Engineer: The target is bacterial PTS ascorbate transporter subunit IIC: MADQDDSRKQVLLRLSTSLWRELAAWAAADFRSINGQIEFLLTDCVRQRKKREAYEESRRAEAGGTPGGPLEGG

The starting antibody Fv, numbered sequentially along each chain, is: VH: QITLKESGPTLVKPTQTLTLTCTFSGFSLSTGIAVYSWIRQPPGKALEWLASIDTSDGKYYNPSLKSRLTVTKDTSKNQVVLTMTNMDPVDTATYYCARLDEAYETYWGQGTLVTVSS VL: DIQMTQSPSSLSTSVGDRVTITCRASQDIGSFLAWYQQKPGKAPKLLIYDADTLQSGVASRFSGSGSGTDFTFTISSLQPEDVATYFCQQSYSRPVTFGQGTKLEIK

Predicted starting complex, target first:
């Protein structure tokens, strides 16, 4: 009964036939089940979103910390 | 009944080009969603993926061997063909063809031993 | 490439015994791991995919577990017909890679 913290949730998905066909072909080419392929792609999307949010935050910190450079109009 | 059978030379000299053919029975290469792969196993070592071709003629190659590999499909003969150039004794292995479909059903051939020596 | 390391390399046990084989990935591969059985002179046969999902038609004494880098394959009660080499395969990233195998024999 150990640790269930990373157990999976079941979600019913309804996908267009054309999307399903694309995902099924992609999964087969990568030696993955269709379920595994969907999880892989969604995990990658979440990772890329977090990476972009971190970049945007560092850009704001860098801009806010700009030393007394030339004044801009306005 | 779906079967896969590898054929080709069993002895190849260094620098020569190897051509292996996988012949499929029990279904058509032109339909469905599947990938057809070539995988080899050197004696006493792990399996190594070489190349794949899917039903829509998408081709995929192991990056470490890509410059030496070509995979093609002949749907009229229900065959998948692997060409590997510049063979070397380290390429001695049993070569398998395999099929994986959208339902994760897998089929493998029995394999063919290819020996590369002078 | 992702390296897959199996242990032990060979194993000899008695009918009815519990068998445990492990596979370690050189990096986090999530649950993208399959287990195969290969008998001498025969094609490999898929037993388990997605780390713990039993393939259709495969006996329930076979099971898999793990995620990340450490994976376990178990035969709950060894049968005479289970003499074979067993190997894992990752499908987290191309090229797919395989463990070197564990040869299972009966005493």
């Amino acid at each position: 009964m150990a640790d269930q913290d990373d157990s999976r949730k079941q979600v019913l998905l309804r996908l267009s036939t054309s999307l399903w066909r694309e995902l099924a072909a992609w999964a087969a080419a990568d030696f993955r089940s269709i379920n595994g392929q969907i999880e892989f792609l969604l995990t990658d999307c979440v990772r890329q979103r977090k990476k972009r949010e971190a970049y945007e935050e560092s850009r704001r910190a860098e801009a806010g910390g700009t030393p007394g450079g030339p004044l801009e109009g306005g | 009944q779906i079967t896969l059978k590898e054929s080709g030379p069993t002895l190849v000299k260094p620098t020569q080009t190897l051509t292996l053919t996988c012949t499929f029975s029990g279904f058509s290469l032109s339909t469905g969603i599947a990938v057809y792969s070539w995988i080899r196993q050197p004696p006493g070592k792990a399996l190594e993926w070489l190349a794949s071709i899917d039903t829509s003629d998408g081709k995929y190659y192991n990056p470490s061997l890509k410059s030496r590999l070509t995979v093609t499909k002949d749907t009229s003969k229900n065959q998948v063909v692997l060409t590997m150039t510049n063979m070397d004794p380290v390429d001695t292995a049993t070569y398998y063809c395999a099929r994986l479909d959208e339902a994760y059903e897998t089929y493998w051939g029995q394999g063919t031993l290819v020996t590369v020596s002078s | 490439d992702i390296q897959m390391t199996q242990s032990p390399s060979s194993l000899s046990t008695s009918v009815g015994d519990r068998v445990t084989i492990t596979c370690r990935a050189s990096q986090d591969i999530g649950s993208f791991l399959a287990w195969y059985q290969q008998k001498p002179g025969k094609a490999p046969k898929l037993l388990i995919y997605d780390a713990d999902t039993l393939q259709s038609g495969v006996a329930s004494r076979f099971s898999g577990s793990g995620s990340g880098t450490d994976f376990t394959f178990t035969i709950s009660s060894l049968q005479p017909e289970d003499v074979a080499t067993y190997f894992c395969q990752q499908s987290y990233s191309r090229p797919v890679t395989f463990g070197q195998g564990t040869k299972l024999e009966i005493k």

Analyst: All structures and binding outcomes here are computed predictions, with none measured in an assay.

Engineer: If VL F32→M were the only difference from the starting design, our first baseline, would binding remain the same?

Analyst: Yes, it is predicted to stay about the same. The CDR-L1 phenylalanine lies against target R32, G36 and F40. Methionine loses G36 but keeps the other two, which suggests that a flexible hydrophobic side chain can stand in for the ring. The baseline keeps phenylalanine.

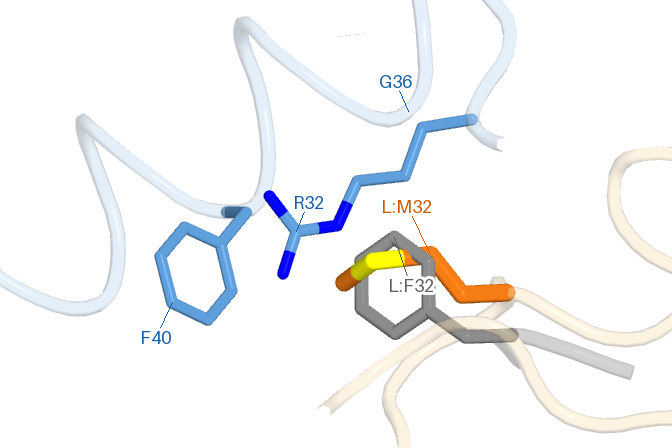
VL F32→M beside target R32, G36 and F40, with the old side chain gray, the new one orange and the target residues blue. In every panel, a dashed line is a polar contact in that particular model; the discussion ignores those that don't recur across predictions.

Engineer: How do VH I33→L, VL S91→D and VL Y92→F together change affinity?

Analyst: They are predicted to lower it sharply. In the baseline, VH I33 rests on target W20, R21, A24 and A25. In CDR-L3, S91 hydrogen-bonds to the target's F31 backbone, and Y92 touches target F40. The mutant has no reliable pose. Placing a charge beside target F31 may be costly, but the three effects cannot be separated.

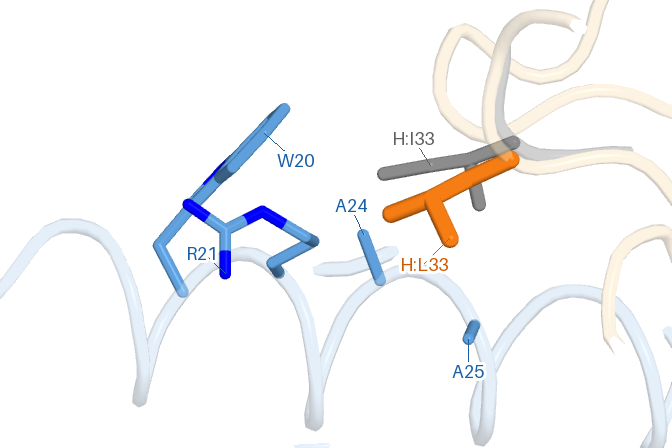
VH I33→L, laid onto the earlier design's pose, with target W20, R21, A24 and A25.

Engineer: Assuming the VL D50→P mutant were built, would it beat the baseline?

Analyst: Probably not; it is expected to fall short. This CDR-L2 aspartate hydrogen-bonds to target S33 and, through its backbone, to target R8. The mutant cannot be placed with confidence, but proline has no polar side chain and restricts the backbone, so it could disturb both bonds.

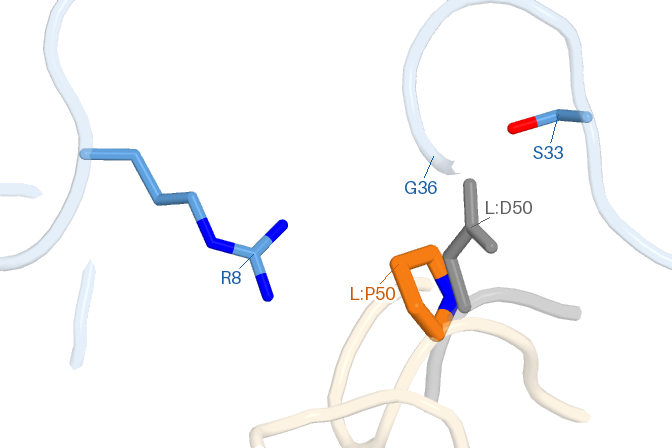
VL D50→P with target R8, S33 and G36.

Engineer: What would you anticipate from VL S91→W?

Analyst: A large decline in predicted binding. The serine sits against target F31, bonds to that residue's backbone and uses its own backbone to bond to target R32. No dependable pose emerges with tryptophan. The likely reading is that such a large ring does not fit where a small hydroxyl does.

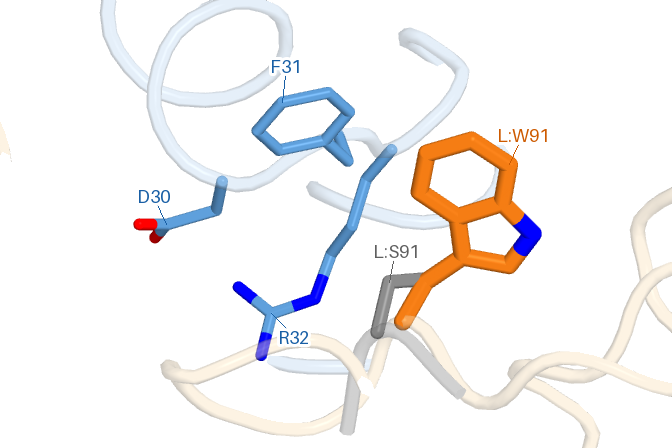
VL S91→W with target D30, F31 and R32.

Engineer: Is the mutant with VH S37→E, VL Y92→E and VL V96→A a stronger binder?

Analyst: No, it is modelled as weaker. In the baseline, VH S37 grazes target F31, VL V96 presses against it, and VL Y92 meets target R32 and F40. The new contacts are uncertain. Adding two acids while trimming the valine plausibly makes poorer surroundings for the target's two phenylalanines.

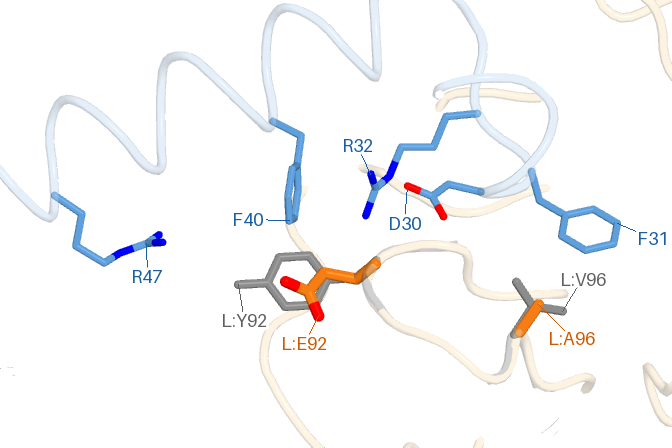
VL Y92→E and VL V96→A with target D30, F31, R32, F40 and R47.

Engineer: Is VH Y60→M an improvement over the baseline?

Analyst: No, its predicted binding is on par. Both side chains reach from CDR-H2 to target A29, so covering that small methyl group apparently needs neither a ring nor a hydroxyl. Tyrosine stays.

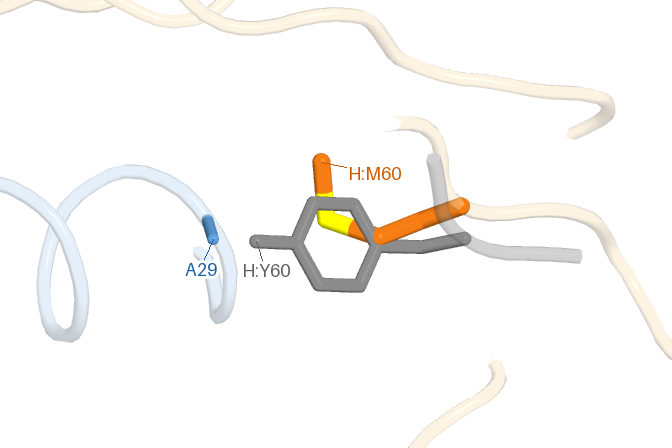
VH Y60→M with target A29.

Engineer: If VH E102→D, VL S91→G and VL V96→R were the only differences, would binding hold steady?

Analyst: No, it is predicted to fall a long way. E102 in CDR-H3 lies against target W20, while VL S91 and V96 both contact target F31. Without a trustworthy mutant pose, I can only infer a cause: glycine removes the serine hydroxyl, arginine brings bulk and charge to a nonpolar contact, and the shorter aspartate may not reach target W20.

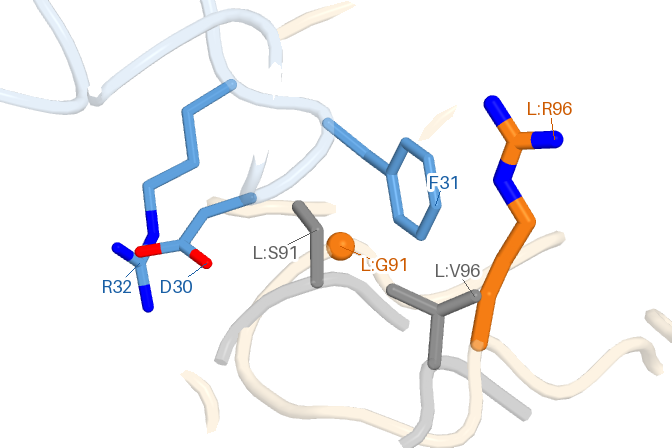
VL S91→G and VL V96→R with target D30, F31 and R32.

Engineer: What do VH I33→Y, VH E102→A and VL F32→E do to affinity?

Analyst: They lower predicted affinity greatly. VH I33 and E102 both contact W20 on a target helix, and VL F32 covers target R32, G36 and F40. How the mutant would sit is unclear. The mutations change size at the first patch and add charge at the second, so packing may suffer at both.

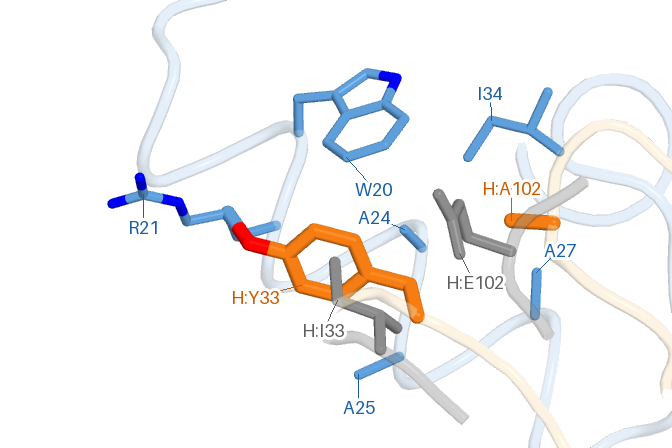
VH I33→Y and VH E102→A with target W20, R21, A24, A25, A27 and I34.

Engineer: Would a VH T106→F mutant outdo the baseline?

Analyst: Most likely, yes; its computed binding is better. The CDR-H3 threonine has no consistent contact with the target, whereas phenylalanine reaches target F31. Enclosing that ring with more hydrophobic surface seems to outweigh the loss of the VL D50 backbone bond to target R8. This mutant becomes the baseline.

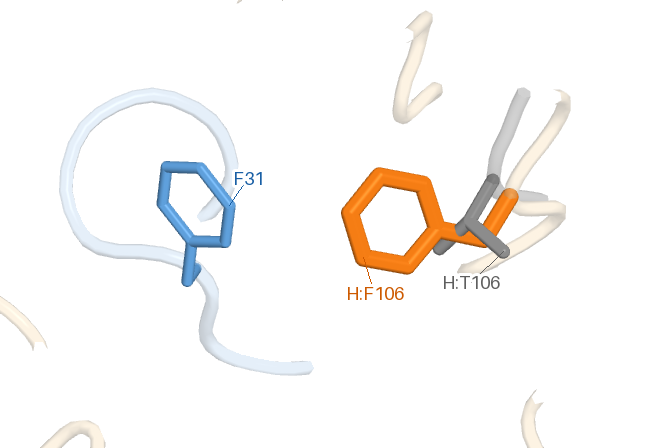
VH T106→F with target F31.

Engineer: What outcome would you expect from VH Y104→A, VL S31→R and VL S91→E?

Analyst: A steep predicted decline. VH Y104 spans target F31, R32 and S33, VL S31 hydrogen-bonds to target R8, and VL S91 bonds to the target's F31 backbone. The mutant's placement is unresolved. Alanine would give up a broad contact, arginine might repel target R8, and glutamate might crowd target F31, so any of them could contribute.

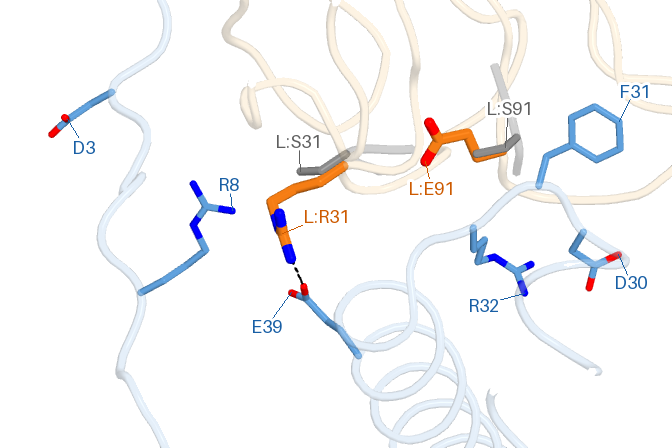
VL S91→E and VL S31→R with target D3, R8, D30, F31, R32 and E39.

Engineer: Do VH V35→N, VH D54→T and VH Y104→H make a stronger binder?

Analyst: Yes, stronger in the prediction. In CDR-H1, asparagine keeps valine's contacts with target A28 and A29, adds hydrogen bonds to both backbones and touches target F31. In CDR-H2, threonine meets target A29, where aspartate has no lasting contact. Histidine keeps target R32 and S33 but gives up tyrosine's packing and backbone bond at target F31, while VH S37 now settles against that ring. The new hydrogen bonds are an appealing explanation, though this mutant cannot apportion credit. All three mutations carry forward.

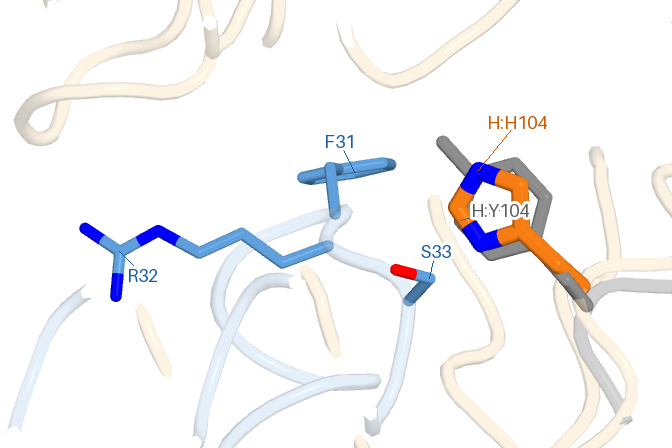
VH Y104→H with target F31, R32 and S33.

Engineer: Is the combination of VH T54→D, VL S91→G and VL V96→R an improvement on this baseline?

Analyst: No, it is predicted to be a big step backward. It replaces the threonine on target A29 and two VL residues around target F31, and yields no convincing pose. The same VL pair appears in an earlier large loss with a different VH mutation, which casts suspicion on the pair without singling out either member.

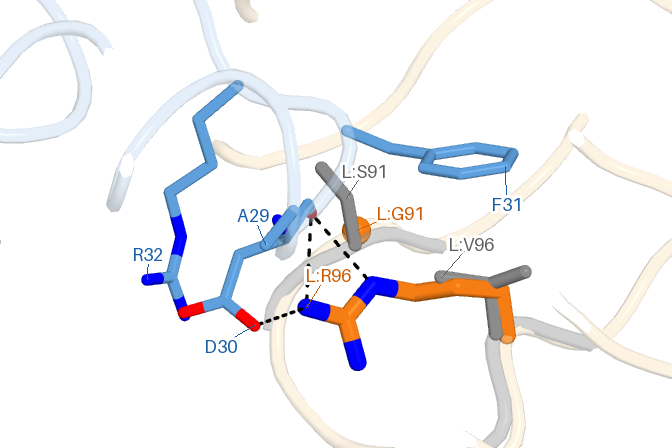
VL V96→R and VL S91→G with target A29, D30, F31 and R32.

Engineer: With only VL Y49→N, VL S91→D and VL S93→Y changed, would binding stay the same?

Analyst: No, it is expected to decrease. The framework tyrosine rests on target S33, which asparagine hardly reaches. VL Y93 merely trades a glancing contact with target R32 for one with F40. VL D91 still touches target F31, keeps the backbone bond to target R32 and adds packing there. Keeping contacts may not be enough if a carboxylate must shed water to make them, although the thinner contact at target S33 could also matter.

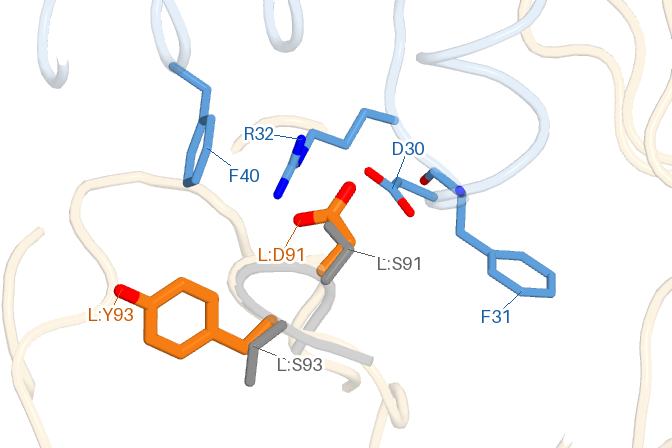
VL S91→D and VL S93→Y with target D30, F31, R32 and F40.

Engineer: How does affinity respond to VH T54→R, VH H104→I and VL Y92→R?

Analyst: It drops in the prediction. VH R54 touches target A25 as well as A29, but VH I104 holds only target S33, losing R32, and VH S37 slips off target F31. VL R92 preserves tyrosine's backbone bond to target R32 and contact with F40, yet puts a positive charge near target R32 and R47. Repulsion and lost packing are both plausible costs.

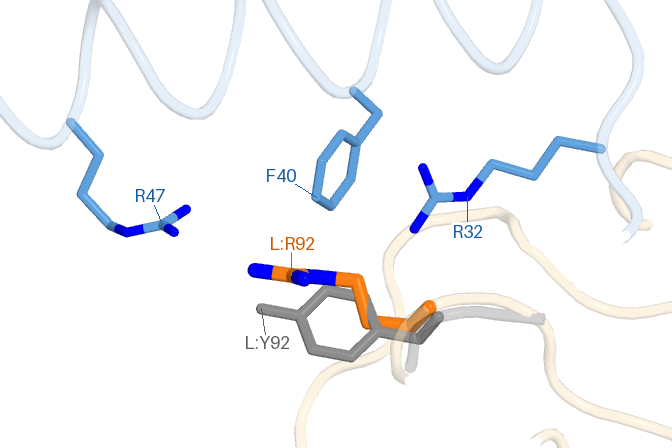
VL Y92→R with target R32, F40 and R47.

Engineer: If a mutant with VH T54→N, VH L100→T and VH H104→Y were built, would it beat the baseline?

Analyst: Probably not; it is predicted to fall far short. VH N54 loses target A29, and threonine in CDR-H3 only brushes target A28 and F31, whereas leucine sits against the F31 ring. VH N35 also loses its bond to target A29 and its contact with F31. Tyrosine regains its packing and backbone bond at target F31, but that apparently cannot offset the loosening around it.

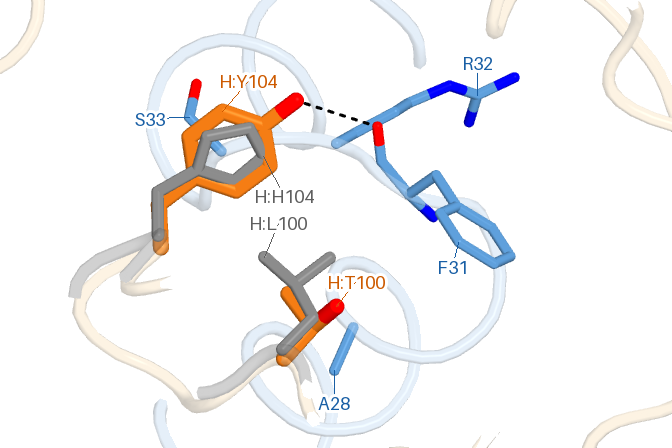
VH H104→Y and VH L100→T with target A28, F31, R32 and S33.

Engineer: What would you anticipate from VH N35→I alone?

Analyst: A decline in computed binding. Isoleucine still touches target A28 and A29, but its side chain cannot hydrogen-bond to their backbones, and both it and VH S37 lose their packing against target F31. As a single mutation, this supports a real role for asparagine: a stretch of alanines looks hydrophobic, yet its backbone can reward a polar partner.

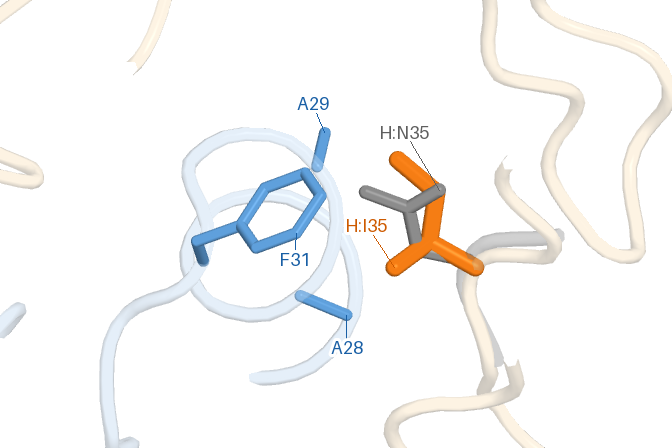
VH N35→I with target A28, A29 and F31.

Engineer: Is the mutant carrying VH L29→I, VH G58→N and VL F32→L stronger than the baseline?

Analyst: Yes, it is predicted to be stronger. Neither VH position makes a stable target contact before or after, and VL L32 touches the same target R32, G36 and F40 as phenylalanine. The contacts do not explain the gain. All three mutations enter the baseline.

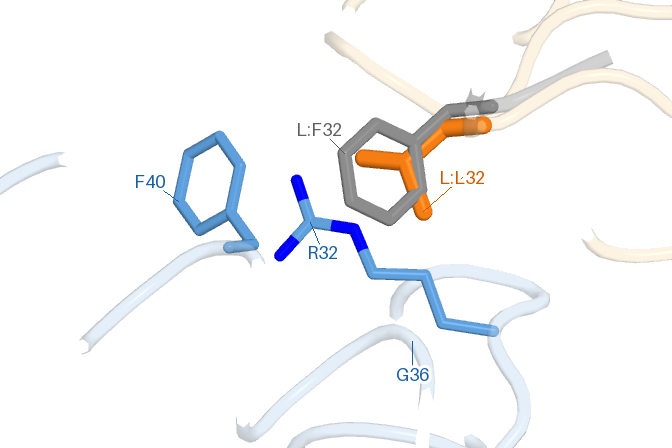
VL F32→L with target R32, G36 and F40.

Engineer: Does VL Y49→F improve on the baseline?

Analyst: No, the two are about level in modelled binding. Either ring lies against target S33, suggesting that the hydroxyl adds little. Tyrosine is retained.

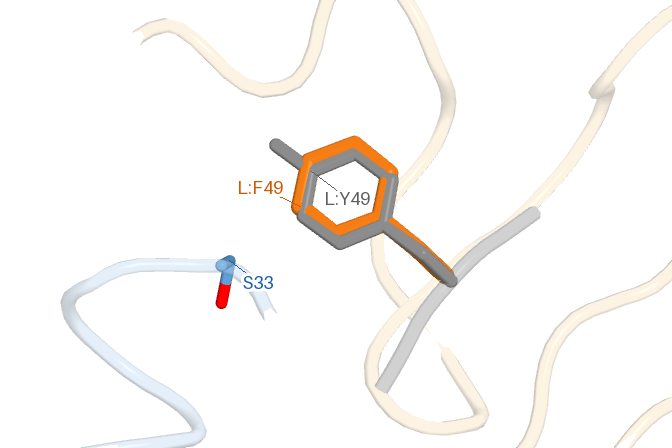
VL Y49→F with target S33.

Engineer: Which design comes out best overall?

Analyst: The one with VH L29→I, V35→N, D54→T, G58→N, Y104→H and T106→F, plus VL F32→L. Its predicted binding is far better than the starting design's, with moderate confidence in the interface.

Its sequence is: VH: QITLKESGPTLVKPTQTLTLTCTFSGFSISTGIANYSWIRQPPGKALEWLASITTSDNKYYNPSLKSRLTVTKDTSKNQVVLTMTNMDPVDTATYYCARLDEAHEFYWGQGTLVTVSS VL: DIQMTQSPSSLSTSVGDRVTITCRASQDIGSLLAWYQQKPGKAPKLLIYDADTLQSGVASRFSGSGSGTDFTFTISSLQPEDVATYFCQQSYSRPVTFGQGTKLEIK

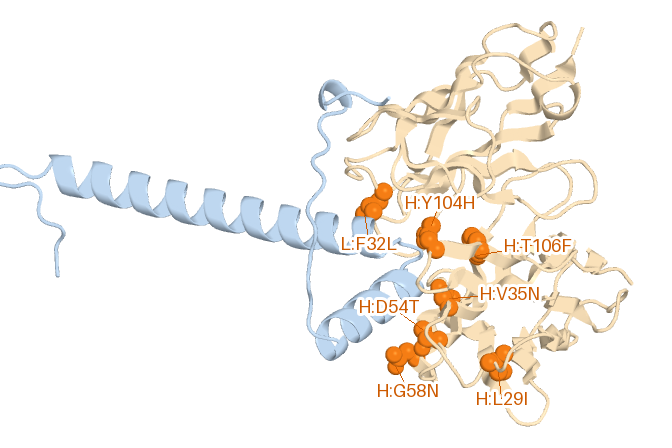
The whole final complex, with the target pale blue, the binder pale orange and side chains that differ from the start as orange spheres.

Engineer: What does this target want from a binder?

Analyst: The predictions favor a close, uncharged enclosure around F31 in the target's loop. VH W49, L100 and F106 and VL V96 supply hydrophobic surface, alongside the small serines VH S37 and VL S91. They also favor asparagine at VH 35, bonding to the backbone of target A28 and A29. Single mutations support VH F106, VH N35 and VL S91 most directly, along with VL D50, which bonds to target R8 and S33.

Around that core, the best design keeps VH I33 and E102 on target W20, VH H104 on target R32 and S33, and VL L32 and Y92 on target R32 and F40. Salt bridges join VL D52 to target R8 and VL R94 to target D30, though no mutation probes them. VL 32, VL 49 and VH 60 each tolerate another hydrophobic side chain.

The predictions argue against a bulky residue at VL 91 and proline at VL 50. Less directly, since these mutations come in combinations, they disfavor charges around target F31, smaller side chains at VH 100 or VL 96, and a positive charge near target R32 and R47.